Engineer: The target is an acyl carrier protein from Actinomycetes.

Target sequence: MEREEVVTALEKALTEVLDQPVHDLKGDTRLFEDLHLDSTTALETLMALEDTIGLEVDPEELDADDFETVDKFTDFVLKAKA

Starting nanobody: EVQLVESGGGLVQPGGSLRLSCVGSGRVSRPHSMGWYRQAPGQEPEFLARIYTVGKIRYADSVKGRFTISRDLAKSTVYLQMDYLKPEDTAVYYCNARIFLTKEDAWGQGTQVTVSS

Folding the sequences together gives this model.
Amino acid sequence: MEREEVVTALEKALTEVLDQPVHDLKGDTRLFEDLHLDSTTALETLMALEDTIGLEVDPEELDADDFETVDKFTDFVLKAKA
Amino acid sequence: EVQLVESGGGLVQPGGSLRLSCVGSGRVSRPHSMGWYRQAPGQEPEFLARIYTVGKIRYADSVKGRFTISRDLAKSTVYLQMDYLKPEDTAVYYCNARIFLTKEDAWGQGTQVTVSS
Repeated sequence: MEREEVVTALEKALTEVLDQPVHDLKGDTRLFEDLHLDSTTALETLMALEDTIGLEVDPEELDADDFETVDKFTDFVLKAKA
Repeated sequence: EVQLVESGGGLVQPGGSLRLSCVGSGRVSRPHSMGWYRQAPGQEPEFLARIYTVGKIRYADSVKGRFTISRDLAKSTVYLQMDYLKPEDTAVYYCNARIFLTKEDAWGQGTQVTVSS
């Protein structure tokens, strides 16, 4: 799975979870600070990705650093899908 | 403050069943997950099962097929059904609640389960 595919899936999940358009994410975009996620919406985003791209992860395997930026989250997703 | 209260422990014969309950109360932020752990004397705590508000469930391999976690959202209660109990299941059983991506969690006081004839 390519990085661009992960970012596209993330944009769709965030659009749904945040109930507003999310597009053109950059790798250094901060998920909490810039997009105003919190722990609840972060978990919802993770579950939406499970539904769309078949991401199967133990939520206890993640921490706040994995949600720091789009790049860090994409790295986590690619590692989990490998 | 988060307050968790376990109940349902007790003495049961080998091969028997028990159902533990954990009720959250007080000024509880809505936890993202609740789980069960146990600790026998002289041992480290052992993870058993966890259920997430989004419905995902995890079990430790050691209890798959014998233990079932469930919840009643209306009652803010999580259950652990324990079947085919063995003397090795003897321990204090703890309920835990967590917020996703934080190290903040809450623990109950524990309930004793003793499996012996």

Analyst: All structures and outcomes here come from computational prediction, not measurement.

Engineer: Numbering sequentially along each chain, the first step is R50->N/F100->S in the binder. What happens?

Analyst: R50 rests against target E60. F100 contacts target A42, L43, L46, P59 and F67, and its backbone hydrogen-bonds to S39. The pair is predicted to diminish binding, so the starting design remains the incumbent. No reliable pose emerges. Serine probably leaves that hydrophobic patch unfilled, though either change could be responsible.

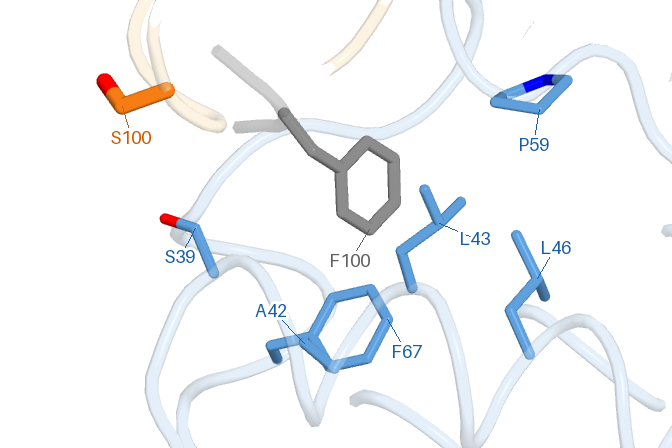
F100->S overlaid on the earlier pose near target L43, P59 and F67, with the old side chain gray, the new one orange and target residues blue. These views use one predicted model apiece and draw its polar contacts as dashes; the discussion ignores those that don't recur across predictions.

Engineer: What about H32->N/Y52->W?

Analyst: In CDR1, H32 touches target S39, T40 and L43, hydrogen-bonding to T40. In CDR2, Y52 touches target P59 and hydrogen-bonds to E60. The calculation favors this variant, which becomes the incumbent. N32 hydrogen-bonds to target S39, while binder F100 loses its own bond there. W52 spans target L43, P59 and E60. The larger ring may bury more nonpolar surface, but the credit cannot be divided.

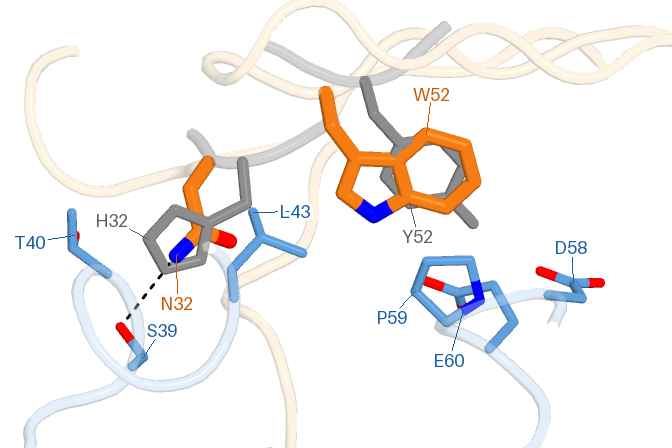
H32->N/Y52->W with target S39, T40, L43, P59 and E60.

Engineer: And W52->G/I99->L?

Analyst: W52 covers target L43, P59 and E60, while I99 in CDR3 only grazes target S39. The predicted effect is strongly negative, and the binder has no dependable placement. Losing the whole tryptophan side chain seems the likelier cause.

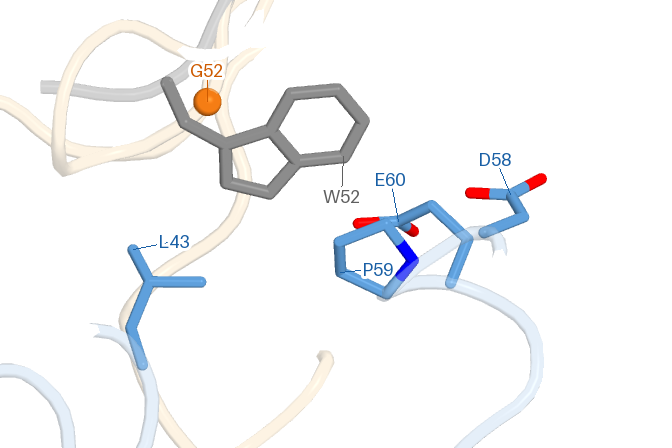
W52->G overlaid on the earlier pose near target L43, P59 and E60.

Engineer: How does R58->Y fare alone?

Analyst: R58, in CDR2, forms a salt bridge with target D58. Tyrosine underperforms in silico. It lies against target D58 and P59, while binder K56 loses contact with P59, so the bulky ring may be displacing a useful neighbor.

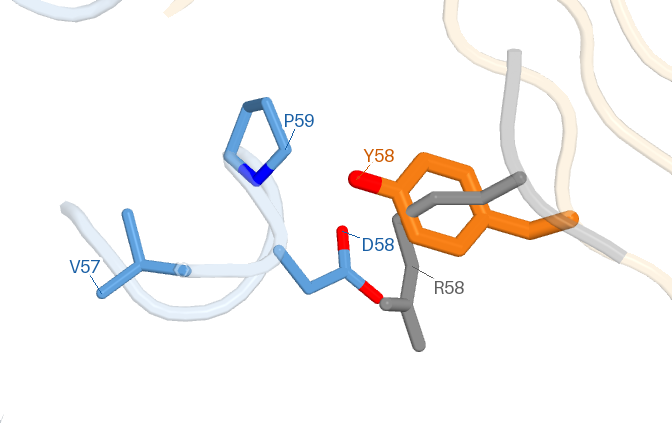
R58->Y beside target V57, D58 and P59.

Engineer: What comes of K56->N/L101->M?

Analyst: K56 runs along target M47 and P59 and forms a salt bridge with E50. L101, in CDR3, nestles against target F32, L62, D63 and F67. This step is predicted to be very damaging, and the pose is uncertain. Asparagine lacks lysine's reach and charge, and flexible methionine may fit less snugly than leucine. Either could matter.

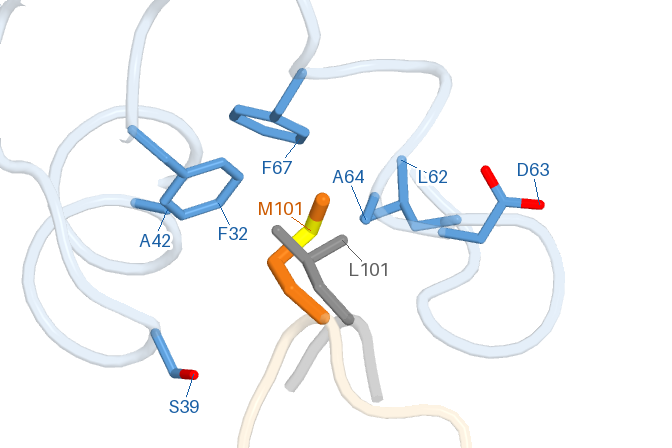
L101->M among target F32, L62, D63 and F67.

Engineer: Suppose tyrosine returns, as R58->Y/I99->D?

Analyst: The incumbent still has R58 paired with target D58 and I99 brushing target S39. The combination is strongly disfavored by the calculation and yields no trustworthy pose. Since tyrosine alone costs less, aspartate probably adds harm, perhaps by bringing negative charge toward an acidic target.

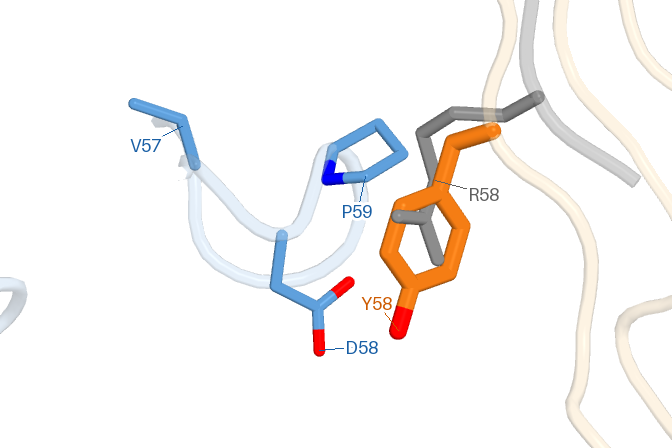
R58->Y near target V57, D58 and P59.

Engineer: What about R58->H/F100->L?

Analyst: These replace the partner of target D58 and the ring lying on target A42, L43, P59 and F67. Predicted binding is sharply diminished, with no settled pose. Leucine may cover the patch less fully, although histidine's share is unknown.

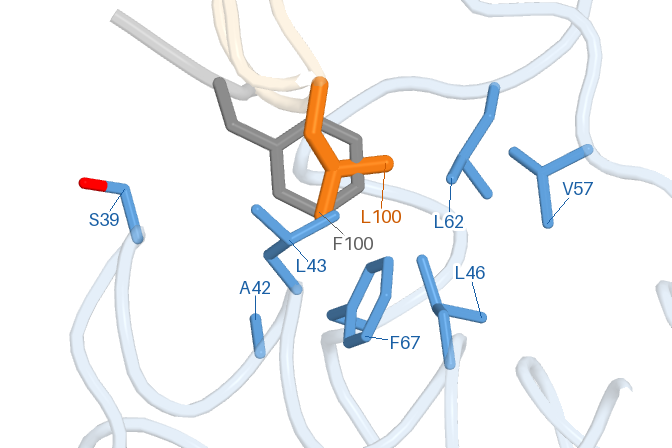
F100->L with target A42, L43, L46 and F67.

Engineer: And R98->N/F100->M?

Analyst: R98, in CDR3, forms a salt bridge with target E60, and F100 occupies the same hydrophobic patch. The variant underperforms badly in silico. Its placement is too uncertain to read contacts from, but methionine may be a poor substitute for a flat, rigid ring.

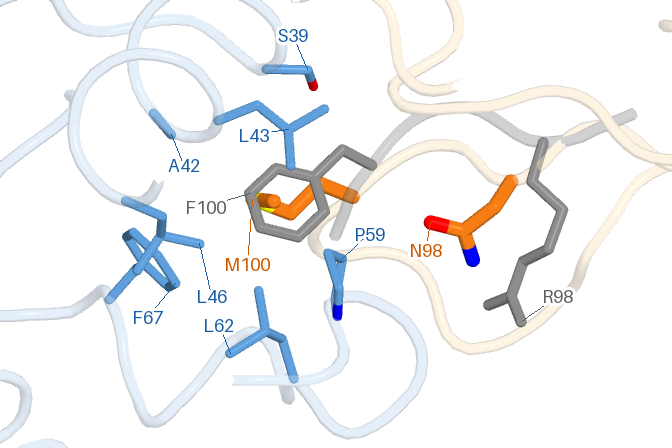
R98->N/F100->M with target A42, L43, P59 and F67.

Engineer: What does R98->G do by itself?

Analyst: It removes that salt bridge to target E60. The change is predicted to boost binding and joins the incumbent. G98 has no persistent target contact, but binder F100 regains its backbone hydrogen bond to target S39. Glycine may let the loop settle better. Arginine is evidently dispensable here, which casts more suspicion on methionine in the previous step.

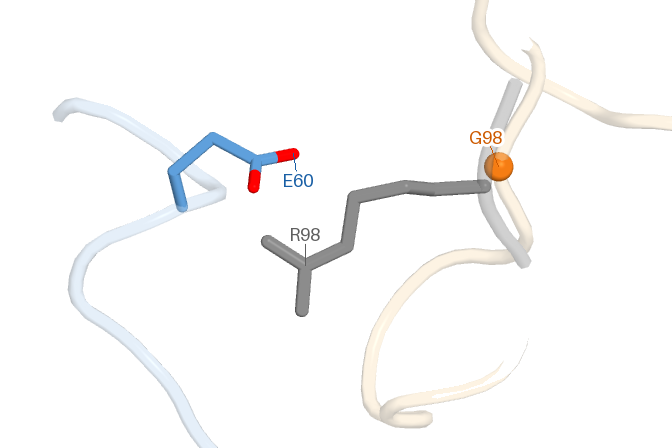
R98->G and target E60.

Engineer: How about V54->I?

Analyst: V54, in CDR2, meets L43, E44 and M47 on a target helix. The predicted effect is negative. Isoleucine keeps target L43 and M47 but loses E44, and binder F100 loses target L46. The extra methyl group may nudge the binder away from the helix.

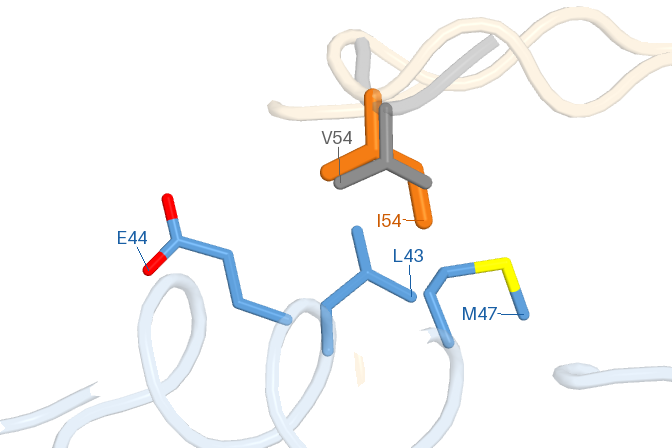
V54->I against target L43, E44 and M47.

Engineer: And V54->P/F100->L?

Analyst: V54 touches those three helix residues, while F100 contacts target A42, L43, L46, P59 and F67 and bonds to S39. The calculation disfavors the pair. Proline preserves valine's contacts, but leucine reaches only target L43, P59 and E60. Hydrogen bonds appear from binder N32 to target T40 and from binder S33 and W52 to target E60, which loses its salt bridge with binder R50. The added bonds apparently cannot offset what is lost, including the aromatic packing.

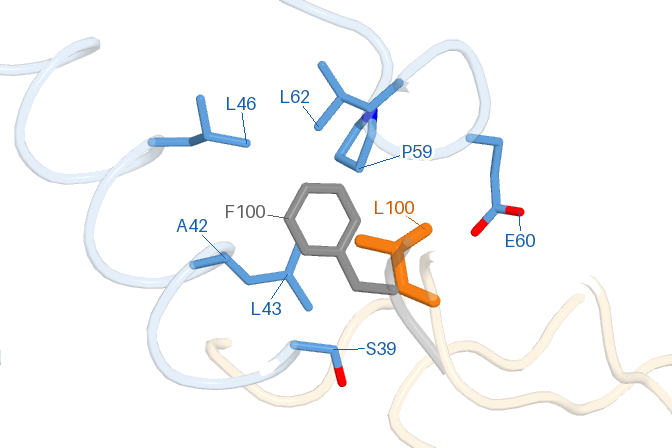
F100->L near target L43, L46, P59 and E60.

Engineer: What happens with N32->D/F100->Y?

Analyst: N32 hydrogen-bonds to target S39 and touches L43, beside the patch that holds binder F100. This is predicted to be highly damaging, leaving no credible pose. Aspartate adds negative charge near an acidic protein, and tyrosine may push a hydroxyl among nonpolar groups. Both are plausible causes.

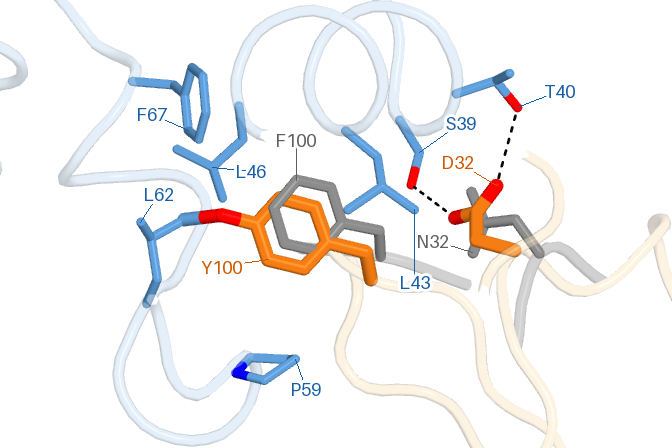
N32->D/F100->Y with target S39, T40, L43 and F67.

Engineer: What about W52->Y/I99->Q?

Analyst: W52 lies across target L43, P59 and E60, and I99 hardly reaches target S39. The variant underperforms the incumbent in silico. Tyrosine retains target L43 and P59 and hydrogen-bonds to E60, while glutamine leans on S39. Tryptophan's broad face may be worth more than that bond, though glutamine could contribute to the loss.

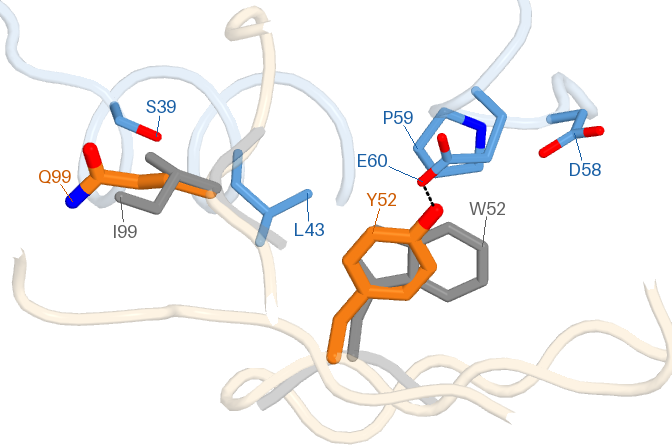
W52->Y/I99->Q with target S39, L43, P59 and E60.

Engineer: And swapping isomers, I99->L/L101->I?

Analyst: I99 skims target S39, and L101 sits against target F32, L62, D63 and F67. The predicted effect is large and negative. Yet I101 keeps those partners and adds target A64, and L99 rests on target S39. Binder F47 gains target E60, while binder V54 loses target E44. These contacts do not explain so large a drop.

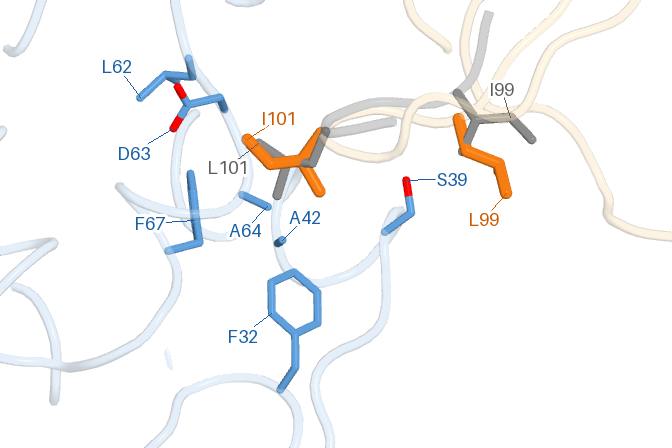
I99->L/L101->I with target F32, S39, L62, A64 and F67.

Engineer: How does N32->E/K56->H fare?

Analyst: N32 bonds to target S39 and touches L43. K56 contacts target M47 and P59, pairs with E50 and hydrogen-bonds to the V57 backbone. The changes are predicted to diminish binding greatly, and no clear pose results. Both make the binder less positive, which probably suits this acidic surface poorly.

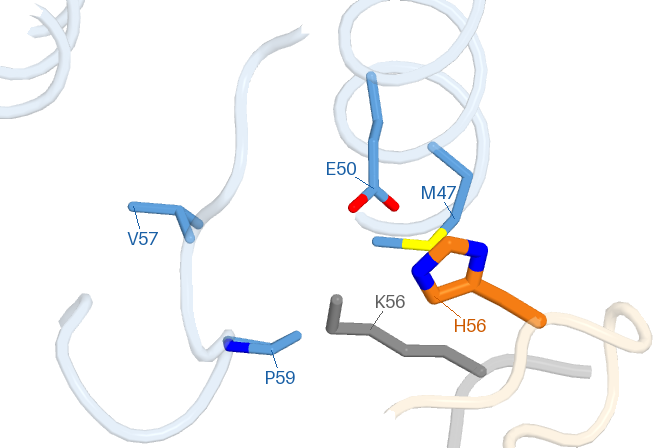
K56->H near target M47, E50, V57 and P59.

Engineer: What about P31->Y/R58->S?

Analyst: P31, in CDR1, has no lasting target contact, and R58 has its salt bridge to target D58. The pair is predicted to be advantageous and is carried forward. Y31 also makes no stable contact, while S58 hydrogen-bonds to target D58. Binder N32 gains a bond to target T40, and binder F47 and F100 reach target E60 and L62, respectively. Packing is lost between binder R50 and target E60, and between binder V54 and target E44. A small polar serine may allow closer seating, but an indirect effect of Y31 is also possible.

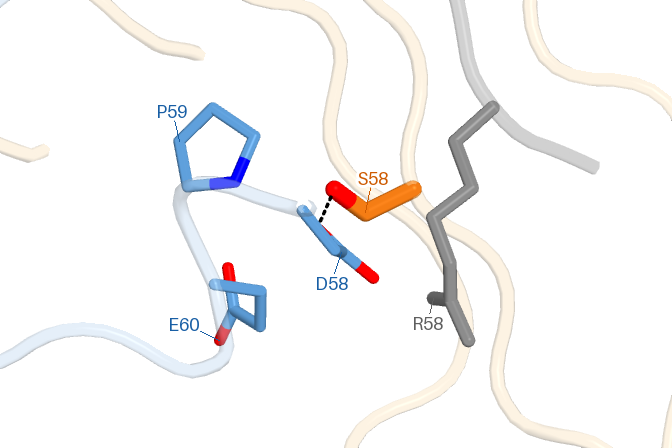
R58->S beside target D58, P59 and E60.

Engineer: And I99->L alone?

Analyst: I99 still only grazes target S39. Leucine is predicted to be tolerated, with essentially no difference, so the incumbent stays. It rests on target S39, while binder F100 loses target L46. Although the background differs, this suggests that W52->G and L101->I drive the losses when paired with it.

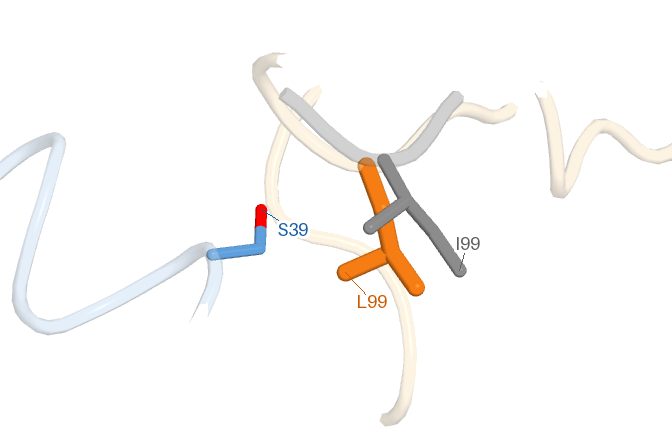
I99->L beside target S39.

Engineer: Which design is best overall?

Analyst: The one carrying P31->Y/H32->N/Y52->W/R58->S/R98->G. It far outperforms the start in silico, and its interface is predicted with confidence.

Its sequence: EVQLVESGGGLVQPGGSLRLSCVGSGRVSRYNSMGWYRQAPGQEPEFLARIWTVGKISYADSVKGRFTISRDLAKSTVYLQMDYLKPEDTAVYYCNAGIFLTKEDAWGQGTQVTVSS

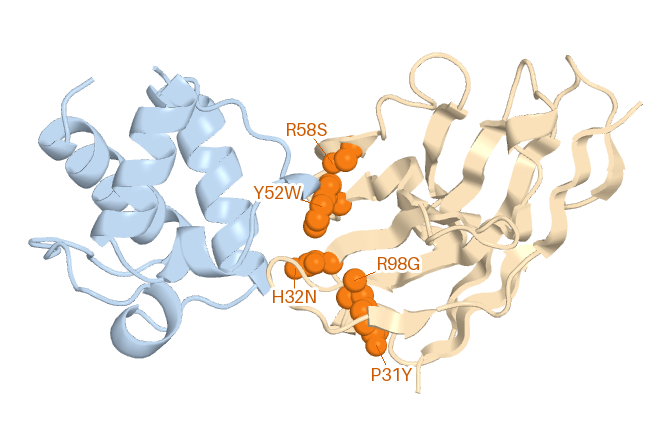
The final complex, with the target pale blue, the binder pale orange and side chains that differ from the start as orange spheres.

Engineer: So what does this target want from a binder?

Analyst: The predictions favor a closely fitted hydrophobic center. Binder F100 covers target A42, L43, L46, P59, L62 and F67, and binder L101 extends the contact toward target F32 and A64. A broad tryptophan at binder position 52 spans target L43, P59 and E60, with a compact valine at binder position 54 against the helix.

Around that center, they favor binder K56 and R50 paired with target E50 and E60, respectively, and small neutral hydrogen-bonding groups: binder N32 for target S39 and T40, and binder S58 for target D58. Not every salt bridge helps, since glycine is preferred to arginine at binder position 98.

The calculations argue against isoleucine at binder position 54 and tyrosine at 58. They also discourage adding acidic residues at 32 or 99, shrinking W52, and replacing K56, F100 or L101, although that evidence comes from paired changes.